Biochemist: What is the target, and where does the antibody sit?

Structural biologist: It is a bacterial LicD family protein. The site is mostly loops, with some helix and strand, and mixes aromatic, polar and charged residues.

Biochemist: Here is the target sequence: MIPELIEIARSPWPILPAGIHRADFAAVERRFASNKKRRELFGGLIEASRILNRAGCQHLFLDGSFVTKKPIPNDYDVCWDPHGVDRQLMDPVFFDFRNNRAAQKERFGGEFFPSTSQASPFGPSFLEFFQIEKSSGKQKGIIKVQLDADSLLS

And the starting Fv, numbered sequentially along each chain: VH: QVQLVQSGAEVKKPGSSVKVSCKASGYTFTSYGISWVRQAPGQGLEYLGYIDIKSSMKNYNDKFKGRVTITADKSTSTAYMELSSLRSEDTAVYYCARTHNYGFGLAIDVWGQGTMVTVSS VL: DVVMTQSPLSLPVTLGQPASISCRSSQSSLDANGKPNLYWFQQRPGQSPRRLIYKVSNRDSGVPDRFSGSGSGTDFTLKISRVEAEDVGVYYCMQSDIFSITFGQGTKLEIK

Structural biologist: All structures and effects here are computed, not measured, with each effect coming from a comparison of predicted interfaces.

Biochemist: The start is our incumbent, the design to beat. What does heavy-chain Phe104→Gly do in CDR-H3?

Structural biologist: Predicted affinity increases greatly, making this candidate the incumbent. Ring contacts with target Phe95, Phe97 and Pro114 disappear, but the backbones of heavy-chain Gly103 and Gly104 now hydrogen-bond to target Ser117. Removing bulk probably lets the loop settle.

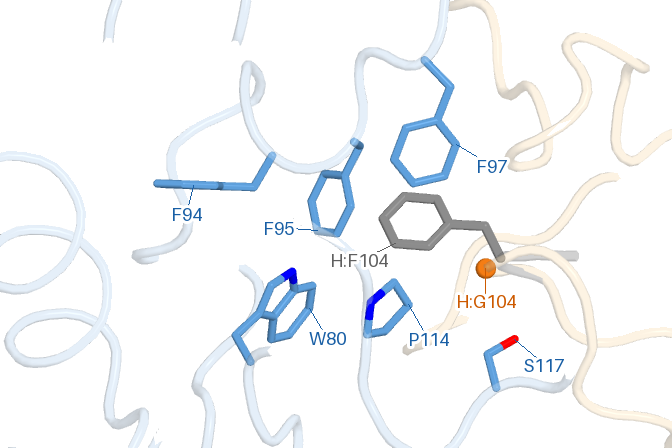
Heavy-chain Phe104→Gly, old side chain gray and new residue orange, with target residues including Phe95, Phe97 and Ser117 in blue. These views use one predicted model apiece and draw its polar contacts as dashes; the discussion ignores those that don't recur across predictions.

Biochemist: And heavy-chain His100→Tyr, in the same loop?

Structural biologist: It is predicted to bind more weakly, so histidine stays. Tyrosine gives up the hydrogen bond to target Gln118 and packing against target Pro121, while heavy-chain Gly103 loses its bond to target Ser117. The larger ring may fit poorly.

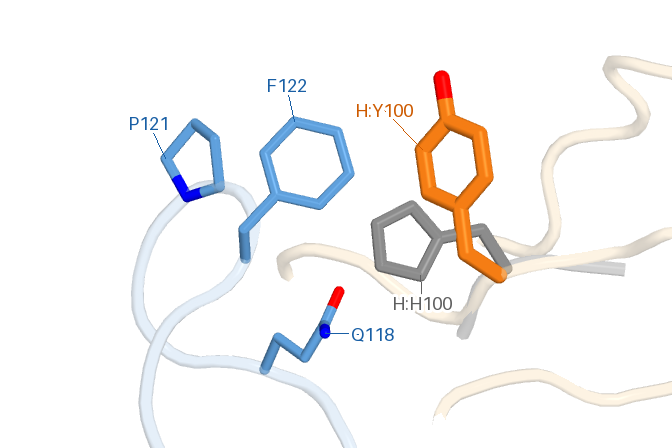
Heavy-chain His100→Tyr beside target Gln118, Pro121 and Phe122.

Biochemist: What about heavy-chain Ser56→Asp in CDR-H2?

Structural biologist: This candidate is predicted to bind more tightly and becomes the incumbent. The replacement adds negative charge, but either residue only grazes target His83, so the contacts don't explain the gain.

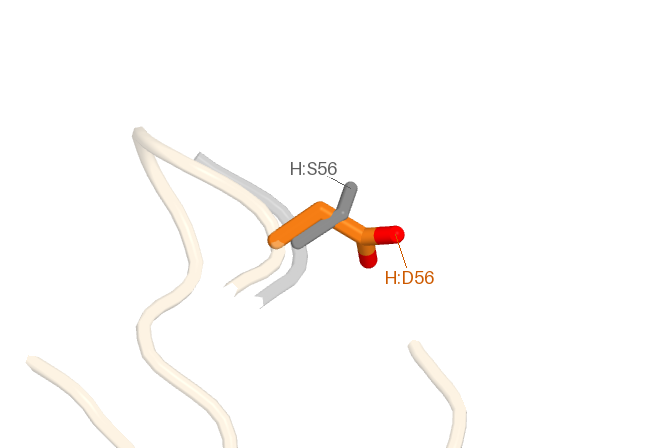
Heavy-chain Ser56→Asp, with no target residue near enough to draw.

Biochemist: Suppose we pair heavy-chain His100→Met + light-chain Asn33→Asp, in CDR-H3 and CDR-L1?

Structural biologist: Predicted affinity is about the same, and neither is kept. Methionine trades the hydrogen bond to target Gln118 for packing against target Phe122, perhaps an even exchange. Aspartate loses asparagine's faint contact with target Ala119.

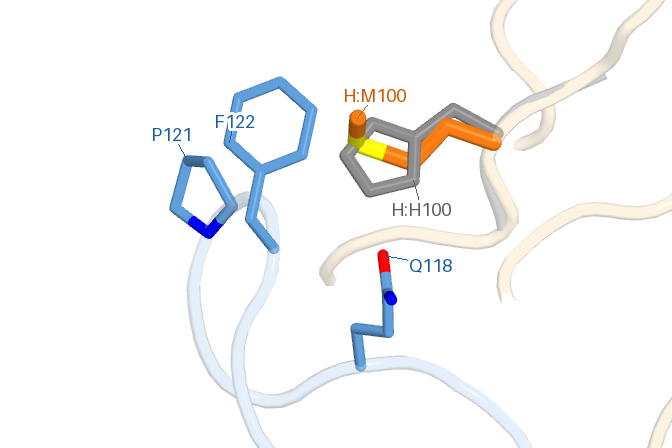
Heavy-chain His100→Met with target Gln118, Pro121 and Phe122.

Biochemist: How does heavy-chain Gly105→Ala + light-chain Ile98→Leu fare, across both CDR3 loops?

Structural biologist: Modelled binding hardly changes, so the incumbent stands. Alanine, like glycine, only brushes target Ser117. Leucine rests more fully against target Trp80, Pro82 and Pro114, without net benefit to the pair.

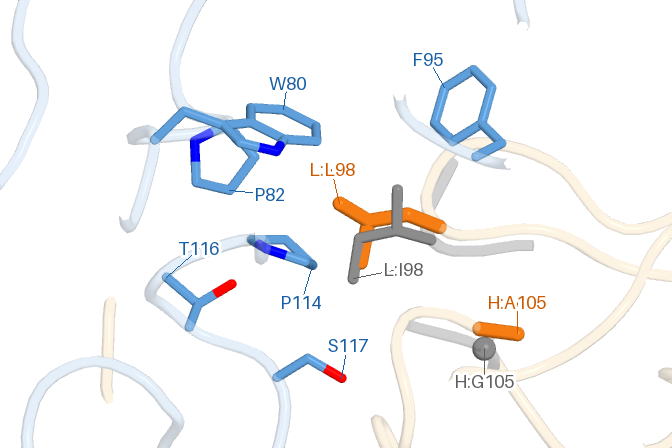
Heavy-chain Gly105→Ala + light-chain Ile98→Leu near target Trp80, Pro82, Pro114 and Ser117.

Biochemist: And light-chain Leu30→Val + Ala32→Ser in CDR-L1?

Structural biologist: Predicted affinity increases, and both join the incumbent. The shorter valine keeps contact with target Arg98 and adds target Phe97, while light-chain Ile98 gains packing against target Phe95. Serine preserves alanine's contacts with target Phe97 and Phe126 and its backbone hydrogen bond to target Arg101. Neither replacement can be credited alone.

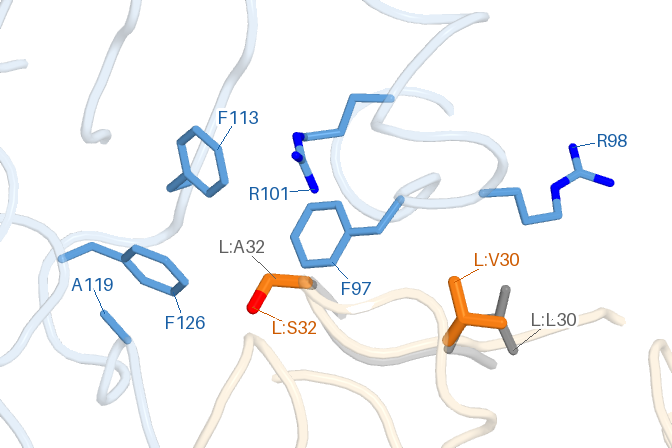
Light-chain Leu30→Val + Ala32→Ser with target Phe97, Arg98, Arg101 and Phe126.

Biochemist: What happens with light-chain Ser32→Ile?

Structural biologist: It is about as likely to bind, by the model, and serine stays. Isoleucine adds hydrophobic contact with target Phe113. Possibly offsetting that, heavy-chain Tyr102 loses its backbone bond to target Ser117, and heavy-chain Asp62 approaches the like-charged target Asp86.

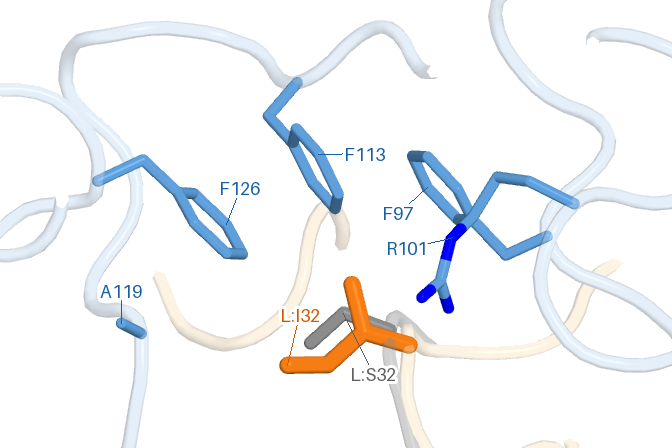
Light-chain Ser32→Ile among target Phe97, Arg101, Phe113 and Phe126.

Biochemist: And light-chain Ser32→Gly?

Structural biologist: Predicted affinity decreases sharply, so it is dropped. Packing against target Phe97 and Phe126 goes, along with the backbone bond to target Arg101. With no side chain, glycine probably leaves the loop too loosely seated.

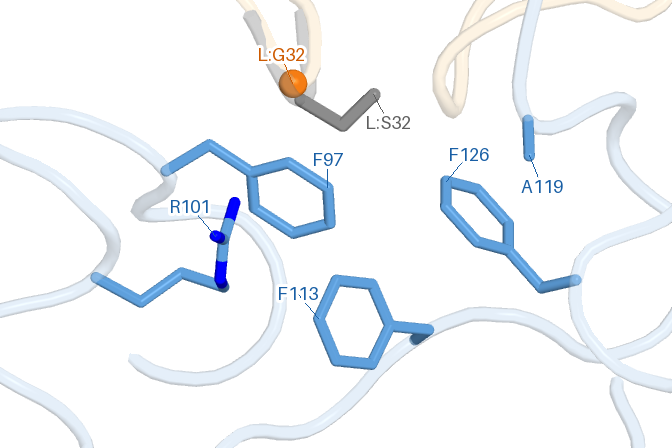
Light-chain Ser32→Gly beside target Phe97, Arg101 and Phe126.

Biochemist: What does light-chain Ile98→Phe do in CDR-L3?

Structural biologist: Predicted binding stays level, and isoleucine remains. The ring keeps target Phe95 and Pro114 and extends to target Trp80, Pro82 and Ser117. However, heavy-chain Tyr102 loses its hold on target Ser117 and Ala119, which may cancel the benefit.

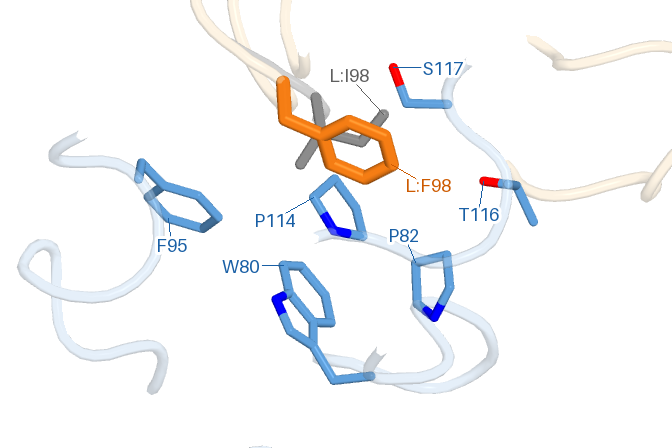
Light-chain Ile98→Phe with target Trp80, Pro82, Phe95 and Pro114.

Biochemist: How about heavy-chain Met57→Tyr in CDR-H2?

Structural biologist: Expected affinity is similar, leaving the incumbent in place. Both residues lie against target Pro82 and His83, and tyrosine adds a backbone hydrogen bond to the latter. Other contacts slip, including light-chain Phe99 against target Pro82.

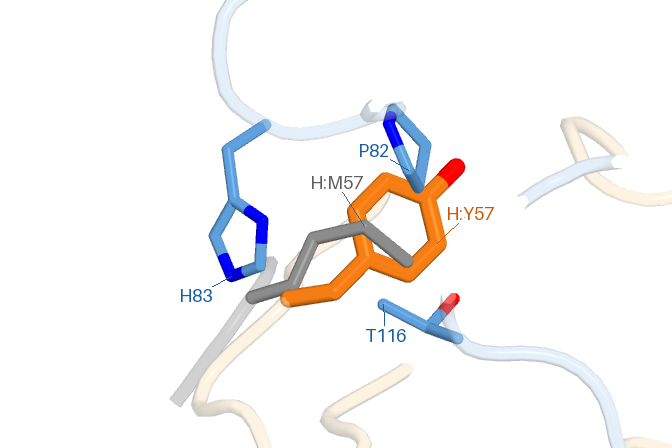
Heavy-chain Met57→Tyr near target Pro82, His83 and Thr116.

Biochemist: And heavy-chain Tyr102→Phe in CDR-H3?

Structural biologist: Predicted affinity is essentially unchanged, so tyrosine stays. Either ring lies along target Gln118 through Pro121, and the backbone bond to target Ser117 persists. The hydroxyl appears dispensable.

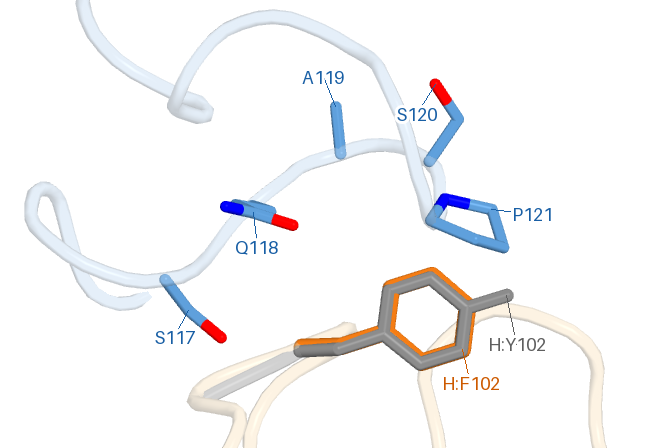
Heavy-chain Tyr102→Phe alongside target Ser117 through Pro121.

Biochemist: What about its neighbour, heavy-chain Gly103→Met?

Structural biologist: That candidate is predicted to bind far more weakly and is set aside. Backbone bonds to target Ser117 and Gln118 survive, but methionine takes over contact with target Ala119 from heavy-chain Tyr102, and light-chain Ser32 loses target Phe126. This suggests the side chain crowds its neighbours.

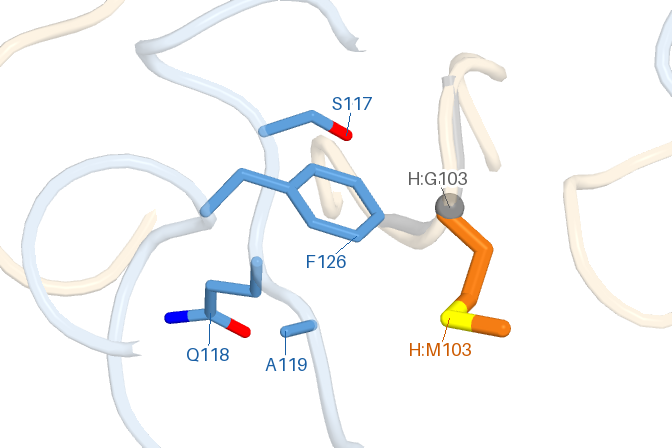
Heavy-chain Gly103→Met with target Ser117, Gln118, Ala119 and Phe126.

Biochemist: How does light-chain Ser32→Trp compare?

Structural biologist: It roughly ties in predicted affinity, and serine is retained. Tryptophan keeps serine's contacts, adds target Phe113, Ala119 and Phe129, and hydrogen-bonds to that alanine's backbone. There seems to be room for bulk here, but little reward.

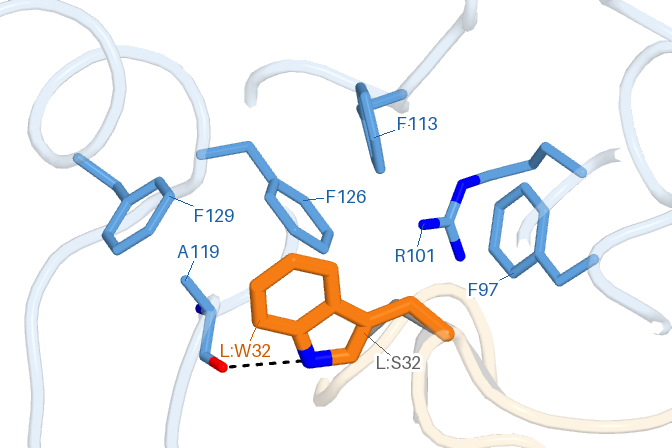
Light-chain Ser32→Trp among target Phe97, Phe113, Ala119, Phe126 and Phe129.

Biochemist: And light-chain Asp31→Ile + Ser100→Asp, in CDR-L1 and CDR-L3?

Structural biologist: The pair is much less likely to bind, by the model, and is discarded. Aspartate 31 only skimmed target Phe97, whereas isoleucine leans on target Arg98. Light-chain Val30 and Ser32 lose target Phe97, and the serine's backbone bond to target Arg101 breaks. Light-chain position 100 scarcely meets target Arg87 either way. CDR-L1 may shift, though either replacement could contribute.

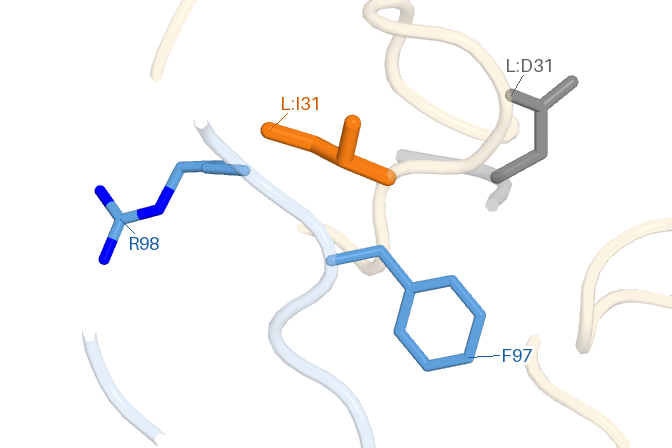
Light-chain Asp31→Ile beside target Phe97 and Arg98.

Biochemist: What does light-chain Ser28→Glu do in CDR-L1?

Structural biologist: Computed affinity barely moves, so the incumbent holds. A glancing contact with target Arg98 becomes packing and a salt bridge. The cost of stripping water from those charges may offset their attraction.

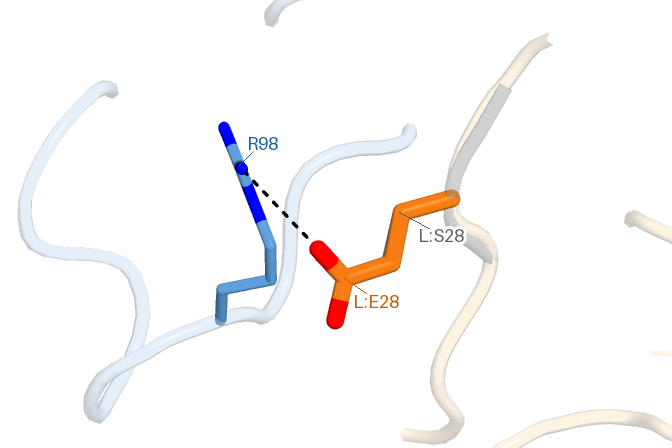
Light-chain Ser28→Glu with target Arg98.

Biochemist: And light-chain Asp31→Ile + Phe99→Trp?

Structural biologist: Predicted affinity decreases steeply, and neither is kept. In CDR-L3, tryptophan retains target Pro82, Val85 and Arg87 but loses target Trp80 and Phe95. Isoleucine makes only faint contacts, while light-chain Val30 again loses target Phe97 and light-chain Ser32 its bond to target Arg101. That recurrence suggests the aspartate supports CDR-L1's shape, but no candidate isolates it.

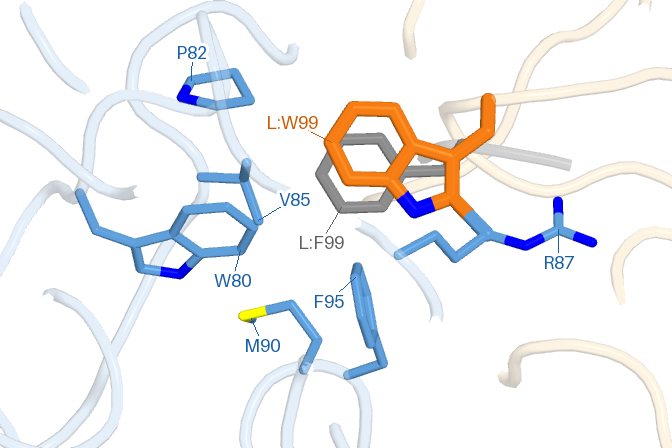
Light-chain Phe99→Trp among target Trp80, Pro82, Val85, Arg87 and Phe95.

Biochemist: What about heavy-chain Gly104→Glu in CDR-H3?

Structural biologist: It is predicted to bind much more weakly, so glycine stays. Glutamate reaches target Phe97, Pro114 and Phe126 and forms a salt bridge with target Arg101, yet heavy-chain residues 102 through 104 all lose their backbone bonds to target Ser117. As with phenylalanine, the side chain seems to obstruct the backbone's approach.

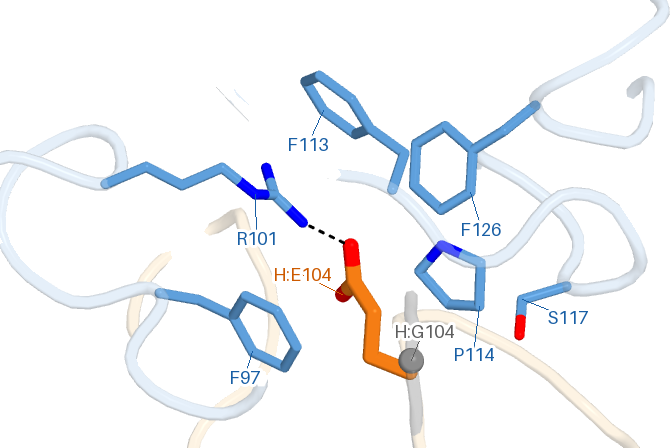
Heavy-chain Gly104→Glu with target Phe97, Arg101, Pro114, Ser117 and Phe126.

Biochemist: Which design is best overall?

Structural biologist: The one carrying heavy-chain Ser56→Asp + Phe104→Gly and light-chain Leu30→Val + Ala32→Ser. It is predicted to bind far more tightly than the start, with a confidently modelled interface.

Its sequence is: VH: QVQLVQSGAEVKKPGSSVKVSCKASGYTFTSYGISWVRQAPGQGLEYLGYIDIKSDMKNYNDKFKGRVTITADKSTSTAYMELSSLRSEDTAVYYCARTHNYGGGLAIDVWGQGTMVTVSS VL: DVVMTQSPLSLPVTLGQPASISCRSSQSSVDSNGKPNLYWFQQRPGQSPRRLIYKVSNRDSGVPDRFSGSGSGTDFTLKISRVEAEDVGVYYCMQSDIFSITFGQGTKLEIK

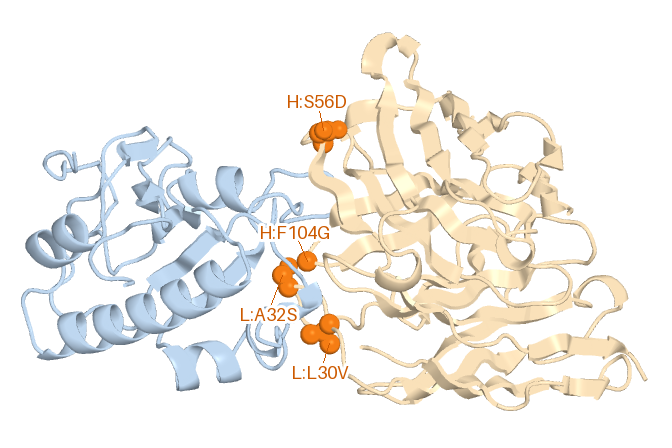
The final complex, target pale blue and binder pale orange, with side chains that differ from the start as orange spheres.

Biochemist: So what does this target want from a binder?

Structural biologist: The predictions favor a CDR-H3 backbone hydrogen-bonded to target Ser117 and Gln118. On the heavy chain, that means glycines at 103 and 104, an aromatic ring at 102, and histidine over tyrosine at 100. Heavy-chain Asp56 helps for unclear reasons.

On the light chain, they favor Val30 together with Ser32 against the surface around target Phe97, with position 32 tolerating larger residues but not glycine. Hydrophobic light-chain residues 98 and 99 cover the patch around target Phe95. Salt bridges from heavy-chain Lys54 to target Glu128 and light-chain Asp97 to target Arg87 are present, though untested.

The predictions argue against replacing those two heavy-chain glycines, and suggest caution with light-chain Asp31, Phe99 and Ser100. Above all, they disfavor adding side-chain contacts at the expense of the backbone's fit.